Substitutions in a minibinder for a Brachyspira tetratricopeptide repeat protein

The starting design is an 89-residue minibinder that lays two helices against a tetratricopeptide repeat protein from Brachyspira. Every structure and outcome here is a computed prediction, and none is a laboratory measurement.

Target: MIKNIFSKKKNNPQKNIKKMMKELQKNIEENENDLDSLYQLAMLEEKYGDFNDVLDKYEKLIKERYFADNDINEVEIYKKLEPAYSQLGDKEKSFKYSLLIEKAEPNNIYYAIKLGTMLGKEGKYKLACEYFNKVIVSKENIDIEEAKTLLYLFYD

Starting design: MSKYEKMVQIVFKALGIFHKYAKQYFGLESEKEELEEELEDTDDDDEEEEIEEEIEELEKQLEVLKKDVKGAWKEFFSNLKKLKKEAKQ

A model of the two together, with the target as the first chain:
């Protein structure tokens, strides 16, 4: 995995990170299909920069099959993209990635409830009920930390 | 109103009640955390006692709200089970 490239240097780690980001940007300017550099830059921007700059990079990496070709779990990328699009008000992309997460994790009650709610608000009541019915598979009782997760999924 | 629309409306009502109690719980939890930070900075014994009494009152309210959050979830789940049974008819 690419995070090894940032071995711990104690002498000014923030300056080294900025230098690495500039080098990665140069690589991408010289070859826009340097997907390894694109992924490394996206990870640095996620951690140290503005996550909104990352969305187009992750979209390109998904389109070019980078994660599939490198055996990286794409669902974890969807879980980063979905909340960001939801917060930006991009309902189409929020719905797209919610579907992809729920398909890959059919017992994920948080995205089943989110999809049911989104479909119910659009008047697609039979489909909404199909997603709500998935909730009864596993979770009659909820602890308070799970309740906190659900509260944040319904952020408007 | 179709049966599916009625089902969704029941679910939305139950989720709304759950959301209300969860929001209240985490709001009071945040208030308690602020008081706990104030208590660490206070040197006056009388102020410490007053802050401790406020924290104790919030803890009592949090225990009630915790039960309300769990109860609202259980009611939501119970409504889902009832609706699944009715949908099979």
């Amino acid at each position: 995995m690419i995070k090894n490239i940032f071995s711990k240097k104690k002498n000014n780690p923030q300056k080294n990170i900025k230098k690495m980001m500039k080098e990665l940007q140069k690589n991408i300017e010289e070859n826009e299909n340097d997907l390894d550099s694109l992924y490394q830059l996206a990870m640095l921007e996620e951690k140290y920069g503005d996550f909104n700059d990352v969305l187009d990079k992750y979209e390109k990496l998904i389109k070019e099959r980078y994660f599939a070709d490198n055996d990286i779990n794409e669902v974890e990328i969807y879980k980063k993209l979905e909340p960001a699009y939801s917060q930006l008000g991009d309902k189409e992309k929020s719905f797209k990635y919610s579907l992809l997460i729920e398909k890959a994790e059919p017992n994920n009650i948080y995205y089943a409830i989110k999809l049911g709610t989104m479909l119910g608000k659009e008047g697609k009541y039979k489909l909404a009920c199909e997603y709500f019915n998935k909730v009864i598979v596993s979770k009659e009782n909820i602890d308070i930390e799970e309740a906190k997760t659900l509260l944040y999924l319904f952020y408007d | 109103m179709s049966k599916y629309e009625k089902m969704v409306q029941i679910v939305f009502k139950a989720l709304g009640i759950f959301h209300k109690y969860a929001k209240q719980y985490f709001g009071l939890e945040s208030e308690k955390e602020e008081l706990e930070e104030e208590l660490e900075d206070t040197d006056d014994d009388d102020e410490e006692e007053e802050i401790e009494e406020e924290i104790e009152e919030l803890e009592k309210q949090l225990e009630v709200l915790k039960k309300d959050v769990k109860g609202a979830w259980k009611e939501f789940f119970s409504n889902l089970k009832k609706l699944k049974k009715e949908a099979k008819q």

The binder's first helix runs from the target's Tyr125 and Cys129, past Phe132 and Ile113, to Ile144 and Leu151. The second returns alongside it, with Trp73 hydrogen bonding to the target's loop backbone at Lys139 and Glu140, and Phe77, Leu80 and Lys84 meeting the target's Ile136. Throughout, residues numbered above 100 belong to the target and the rest to the binder. Each design is compared with the working design, the best so far, which is initially the starting design.

1. Q: Would the binder bind better or worse after changing glutamate 5 to aspartate and leucine 15 to phenylalanine? A: Far worse, the prediction says. Glu5 lies against the target's Tyr125 and Leu15 against Ile113, but the variant cannot be placed reliably. Shortening the first side chain or enlarging the second could be responsible.

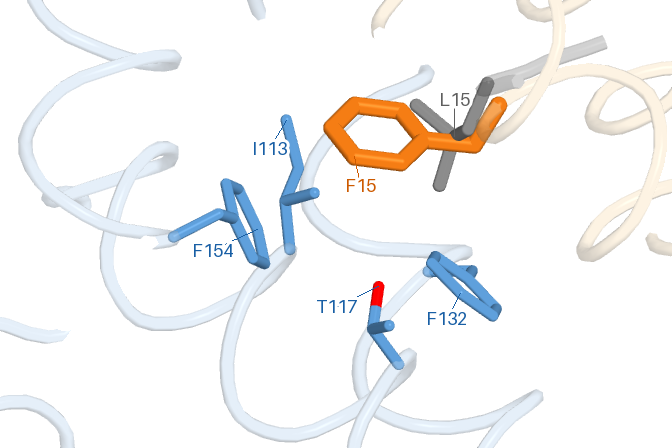
Leucine 15 to phenylalanine near the target's Ile113 and Phe154, with the old side chain gray, the new one orange and target residues blue, as in all close-ups. Only one of the repeated predictions is pictured each time, with dashes for its possible hydrogen bonds; only those that persist from model to model count as bonds in the text.

2. Q: What's the verdict on valine 11 to tryptophan and lysine 70 to glutamate? A: Unfavourable, with weaker predicted binding. Trp11 extends beyond the target's Phe132 to Ile113 and Val135, while Leu15 and Phe76 lose Ile113, so the large ring may displace its neighbours. Position 70 only grazes Ile142 with either charge.

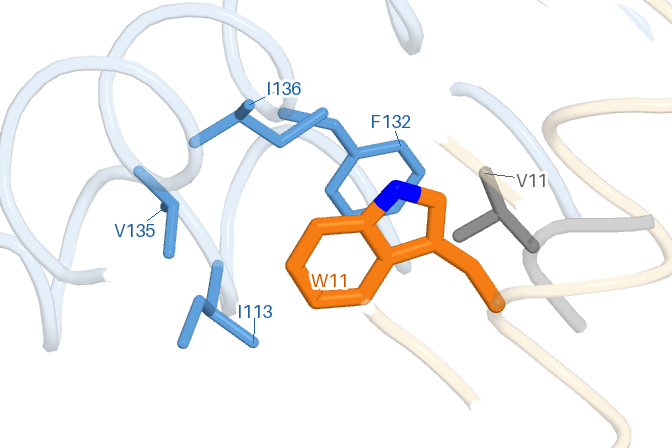
Valine 11 to tryptophan beside the target's Ile113, Phe132 and Val135.

3. Q: Would glutamate 5 to phenylalanine, phenylalanine 18 to histidine and lysine 81 to arginine be a gain or a loss? A: A large predicted loss, with no dependable binding position. Phe18 normally sits among the target's Ile142, Ala147 and Leu150, a greasy patch that may suit polar histidine poorly. Replacing Glu5 at Tyr125, or Lys81 at the interface's edge, could also contribute.

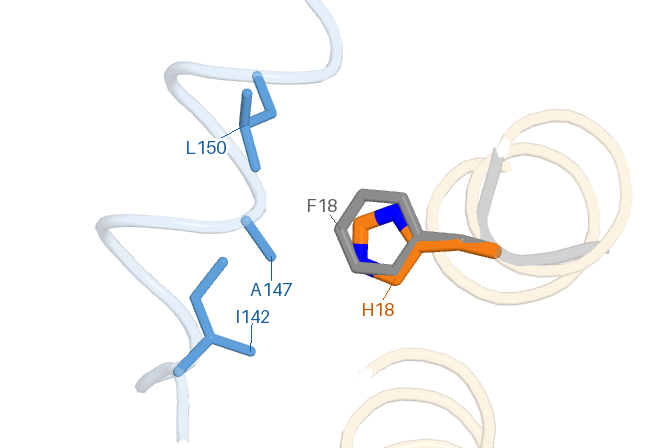
Phenylalanine 18 to histidine, overlaid on the earlier pose, with the target's Ile142, Ala147 and Leu150.

4. Q: Is binding better or worse with leucine 15 to phenylalanine, alanine 22 to glutamate and lysine 84 to glutamate? A: Much worse in the model, which finds no convincing arrangement. The new carboxylates replace side chains near the target's Leu151 and Ile136, and burying charge against such residues is usually costly. Phe15 again has companions, so its own effect is unknown.

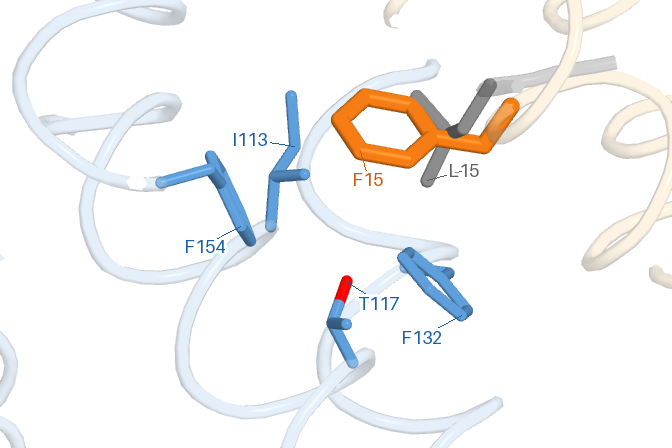
Leucine 15 to phenylalanine among the target's Ile113, Thr117, Phe132 and Phe154.

5. Q: What's the verdict on phenylalanine 18 to glutamine and tyrosine 25 to alanine? A: Unfavourable: binding is expected to weaken. Gln18 keeps the target's Leu150 but gives up Ile142 and Ala147. Ala25 still meets Ile144, though Phe26 and Val69 no longer do. Removing both rings probably leaves this hydrophobic surface poorly covered.

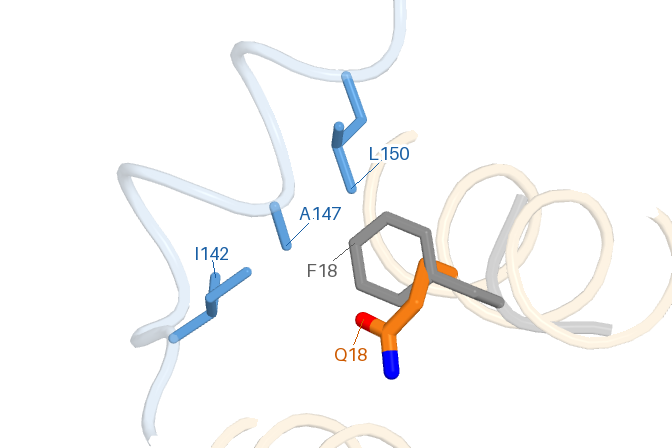
Phenylalanine 18 to glutamine beside the target's Ile142, Ala147 and Leu150.

6. Q: Would leucine 80 to methionine and lysine 84 to valine be a gain or a loss? A: A predicted gain, and this becomes the working design. Met80 keeps leucine's partners, the target's Phe132, Val135 and Ile136. Val84 adds Cys129, Phe132 and Asn133 to lysine's contact with Ile136, and Leu83 now reaches Cys129 as Tyr4 and Met7 leave it. A compact, uncharged side chain plausibly seats the second helix better, though methionine may share the credit.

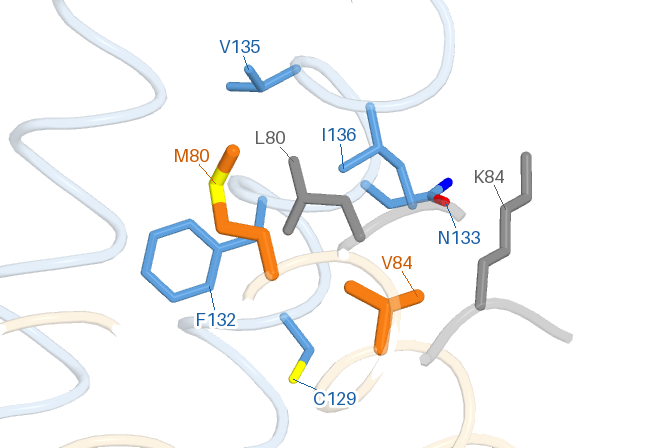
Leucine 80 to methionine and lysine 84 to valine against the target's Cys129, Phe132 and Ile136.

7. Q: Would the binder do better or worse after phenylalanine 12 to tyrosine and lysine 81 to glutamate? A: Far worse, by prediction, and its placement becomes uncertain. Phe12 lies over the target's Thr117, Gly120 and Lys121, where an added hydroxyl may lack room. Lys81 rests on Ile136, and a negative charge there might be repelled by nearby Glu140.

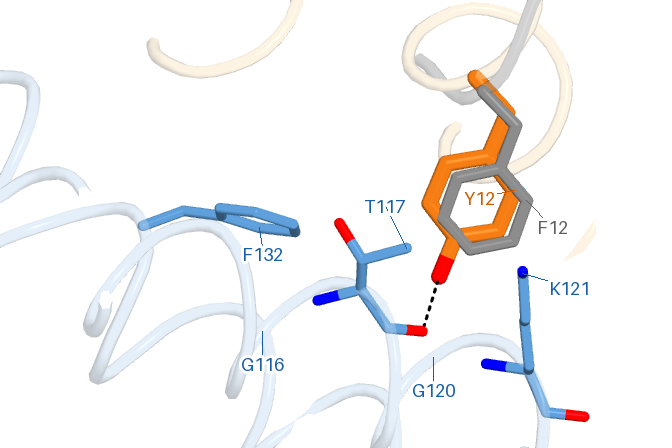
Phenylalanine 12 to tyrosine over the target's Thr117, Gly120 and Lys121.

8. Q: What's the verdict on leucine 15 to phenylalanine, phenylalanine 77 to tyrosine and leucine 83 to methionine? A: Neutral. Predicted binding is about the same, and the working design stays. Phe15 keeps the target's Phe154, and Met83 keeps Cys129 and Phe132. Tyr77 adds a hydrogen bond to the backbone of Ile136, while His19 loses Phe154. Phe15 is thus tolerable in this setting, which casts suspicion on its companions in designs 1 and 4.

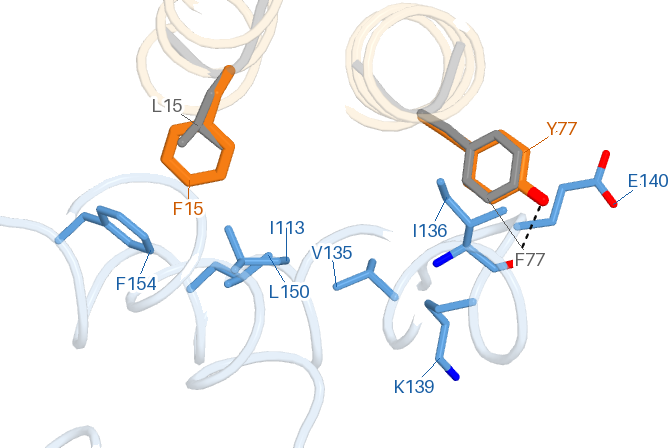
Phenylalanine 77 to tyrosine and leucine 15 to phenylalanine, with the target's Ile136, Glu140 and Phe154.

9. Q: Are tyrosine 4 to asparagine, alanine 22 to lysine and phenylalanine 26 to asparagine a gain or a loss? A: A large loss in the prediction. Asn4 retains the target's Tyr125 and adds Lys126 and Cys129, but Lys22 only skims Leu151, and Asn26 lets go of Ile144 and Lys148. The binder shifts, taking Phe18 out of its hydrophobic patch, which may be the main cost.

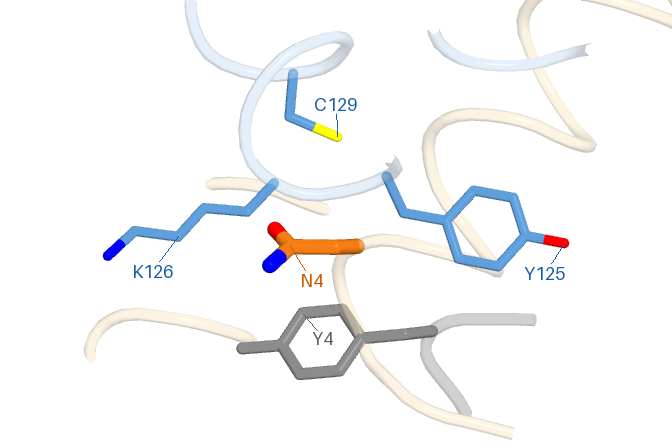
Tyrosine 4 to asparagine near the target's Tyr125, Lys126 and Cys129, with the old binder overlaid on the new pose.

10. Q: Is binding better or worse after tyrosine 4 to glutamate and valine 8 to aspartate? A: Worse, according to the model. Glu4 stays against the target's Tyr125 and gains a backbone hydrogen bond with it, but Asp8 abandons valine's place on Gly120 and Tyr125. Met7 moves in, and Leu83 loses Cys129 and Phe132. The spot probably favors a nonpolar side chain over a carboxylate.

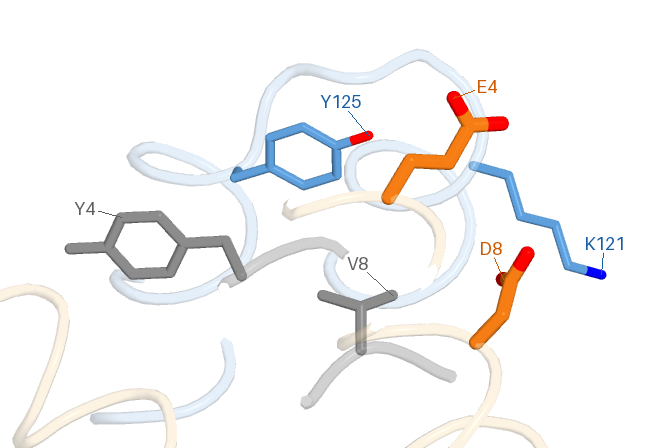
Tyrosine 4 to glutamate and valine 8 to aspartate near the target's Lys121 and Tyr125, with the old binder overlaid on the new pose.

11. Q: What's the verdict on tyrosine 4 to tryptophan, phenylalanine 18 to isoleucine and tyrosine 25 to isoleucine? A: Strongly unfavourable for predicted binding. Trp4 spreads from the target's Tyr125 to Lys126 and Cys129, and Ile25 keeps Ile144. Ile18, however, loses Ile142 and hardly reaches Ala147 and Leu150. Being hydrophobic may not suffice at position 18 without the ring's reach.

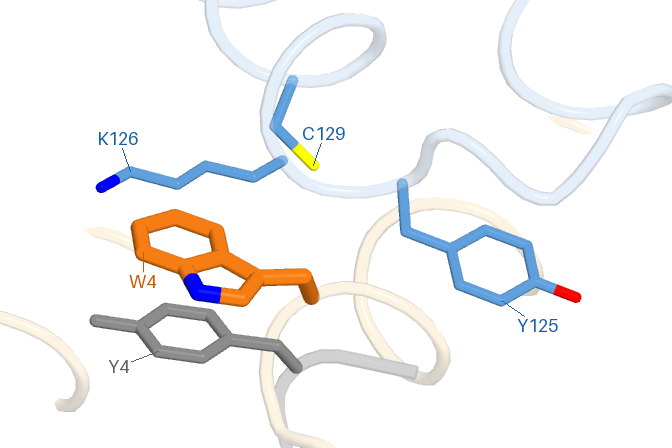
Tyrosine 4 to tryptophan beside the target's Tyr125, Lys126 and Cys129, with the old binder overlaid on the new pose.

12. Q: Would lysine 23 to tyrosine and valine 84 to alanine be a gain or a loss? A: A computed loss. Tyr23 meets the target's Leu151 more fully than lysine does, but Ala84 loses Cys129 and Phe132 and just brushes Asn133 and Ile136. Leu83 also lifts away. Alanine seems too small for the space valine fills.

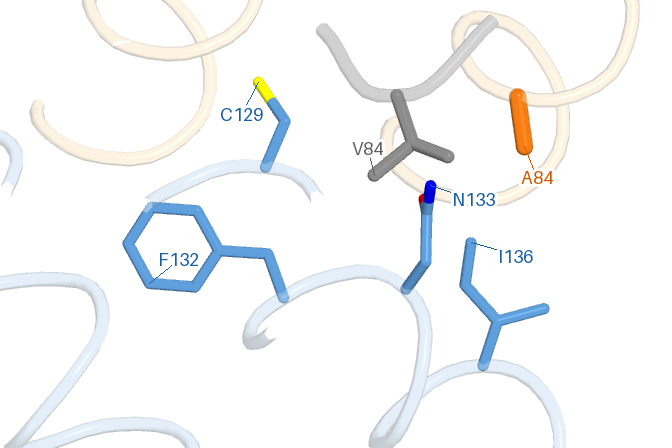
Valine 84 to alanine facing the target's Cys129, Phe132, Asn133 and Ile136.

13. Q: Would binding be better or worse after tyrosine 4 to arginine, glutamate 5 to aspartate and phenylalanine 26 to tyrosine? A: Far worse, the model suggests, and no trustworthy complex emerges. Tyr4 and Glu5 both rest on the target's Tyr125, and Phe26 on Ile144 and Lys148. The contacts cannot identify the cause, although Asp5 also appears in design 1, with the same outcome.

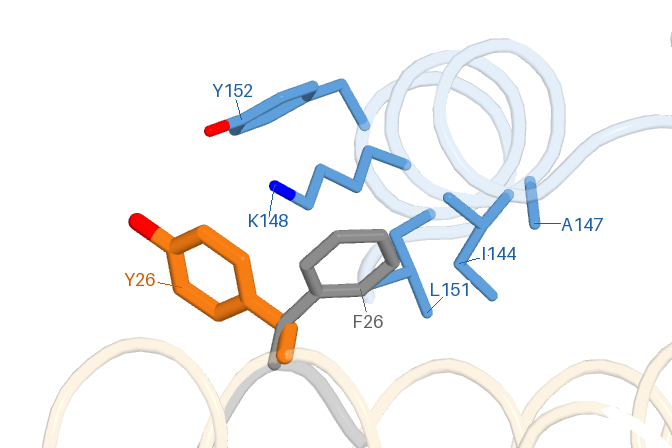
Phenylalanine 26 to tyrosine near the target's Ile144, Lys148 and Leu151.

14. Q: What's the verdict on valine 8 to phenylalanine, lysine 23 to leucine and phenylalanine 26 to glutamine? A: Favourable: predicted binding improves, and this is the new working design. Phe8 keeps the target's Gly120 and Tyr125 and adds Ala128, Cys129 and Phe132, plausibly because glycine leaves room for a ring. Leu23 and Ala22 close onto Leu151, and Gln26 moves there from Ile144 and Lys148. Glu29 forms a salt bridge with Lys148, but that also occurs in losing designs 2 and 11, so it is no guarantee of improvement.

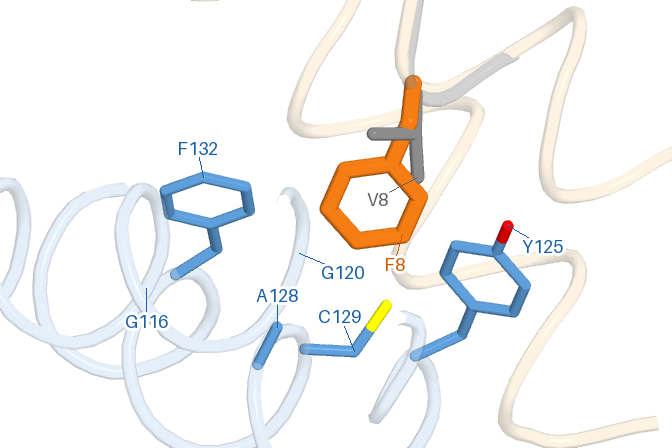
Valine 8 to phenylalanine among the target's Gly120, Tyr125, Cys129 and Phe132.

15. Q: Are alanine 22 to tyrosine, phenylalanine 76 to tryptophan and leucine 83 to phenylalanine a gain or a loss? A: A large predicted loss. Tyr22 adds the target's Ile144, Ala147 and Lys148, Trp76 adds Val135, and Phe83 adds Tyr125. Meanwhile Phe8 shifts toward Thr117 and Lys121, and Phe12 loses Gly120. The contacts alone do not explain the drop, but the extra bulk may crowd the interface.

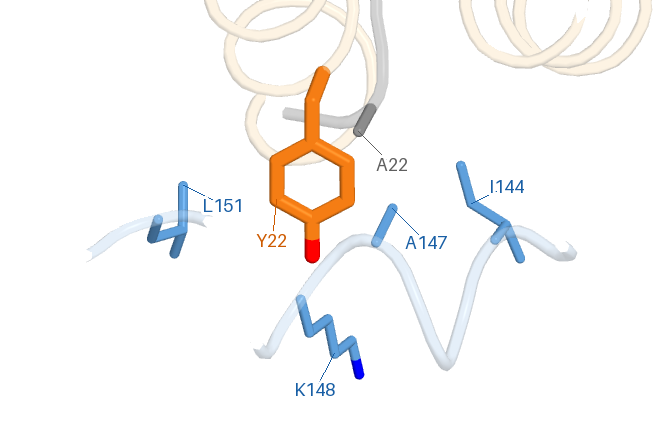
Alanine 22 to tyrosine beside the target's Ile144, Ala147, Lys148 and Leu151.

16. Q: Would the binder fare better or worse with serine 2 to alanine, alanine 22 to serine and leucine 83 to glutamate? A: Much worse in the prediction, with no settled position on the target. Ser2 is peripheral, whereas Ala22 meets the target's Leu151 and Leu83 covers Cys129 and Phe132. Putting a hydroxyl and a charge on those nonpolar surfaces is the likelier problem.

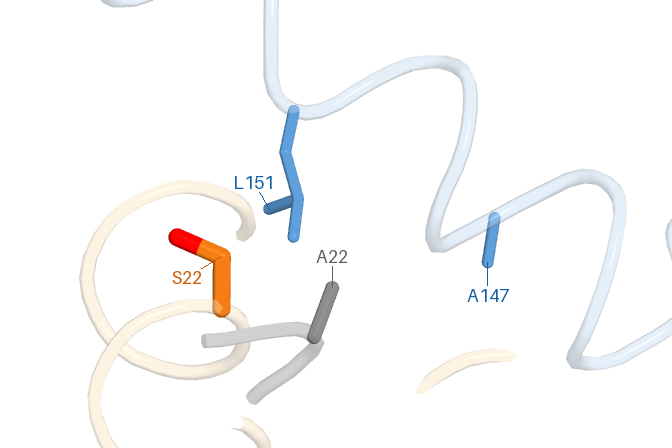
Alanine 22 to serine, overlaid on the earlier pose, with the target's Ala147 and Leu151.

17. Q: What's the verdict on leucine 15 to isoleucine and phenylalanine 76 to tyrosine? A: Unfavourable, with binding modelled as weaker. Ile15 preserves the contact with the target's Phe154, but Tyr76 only grazes Ile113, where phenylalanine sits firmly, and Val84 loses Cys129. The hydroxyl may be unwelcome in these greasy surroundings.

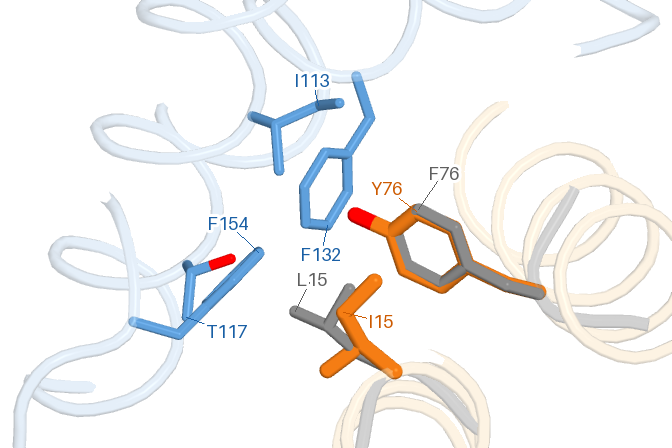
Leucine 15 to isoleucine and phenylalanine 76 to tyrosine near the target's Ile113, Phe132 and Phe154.

18. Q: Would histidine 19 to leucine, phenylalanine 77 to leucine and alanine 87 to valine be a gain or a loss? A: A predicted gain, and all are carried forward. Leu19 adds the target's Leu150 and Leu151 to histidine's Phe154, a natural hydrophobic match. Leu77 keeps Ile136 and Glu140 but releases Lys139. Val87 keeps Cys129 and trades a backbone hydrogen bond to Lys126 for nonpolar contact with it. Fuller hydrophobic coverage is a plausible reason, though no substitution is tested alone.

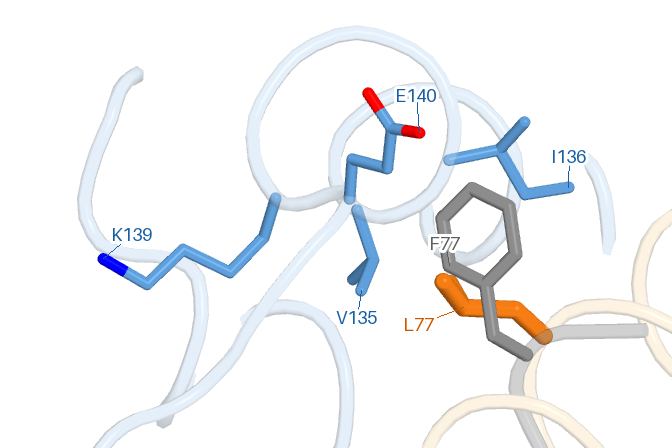
Phenylalanine 77 to leucine beside the target's Ile136, Lys139 and Glu140.

Design 18 is the best overall and combines the substitutions of designs 6, 14 and 18. Its interface is confidently modelled, and it is predicted to bind far better than the starting design.

Final design: MSKYEKMFQIVFKALGIFLKYALQYQGLESEKEELEEELEDTDDDDEEEEIEEEIEELEKQLEVLKKDVKGAWKEFLSNMKKLVKEVKQ

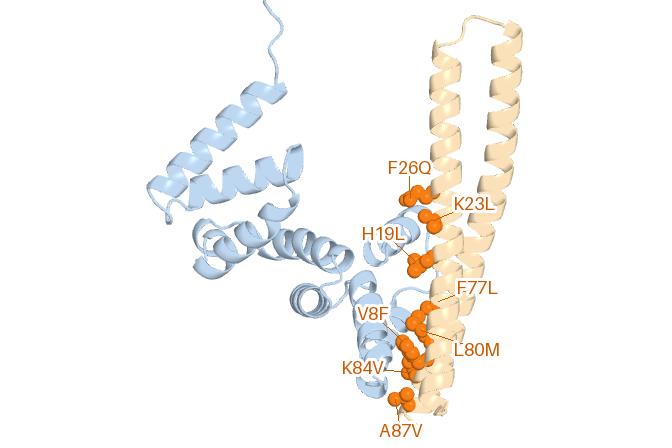
The whole final complex, with the target pale blue, the binder pale orange and side chains that differ from the start as orange spheres.

The predictions favor a binder that covers this target's hydrophobic face with closely fitted side chains. On the first helix, that means phenylalanines at 8 and 12 near the target's Gly120 and Lys121, Phe18 against Ile142, Ala147 and Leu150, and leucines at 19 and 23 around Leu151, with a small alanine at 22. On the second, it means Phe76 on Ile113 and medium-sized nonpolar residues at 77, 80, 83, 84 and 87 along the stretch from Lys126 to Ile136. Trp73, with its hydrogen bonds to the target's loop, persists but is never varied.

The predictions disfavor designs with carboxylates at 8, 22, 83 or 84, smaller side chains at 18, alanine at 84, or bigger rings at 11, 22, 76 or 83. Every design replacing Tyr4 or Glu5 beside the target's Tyr125 also fares worse. Because substitutions always come in groups, these preferences are inferences, but together they favor matching size and polarity to each site over simply adding contacts.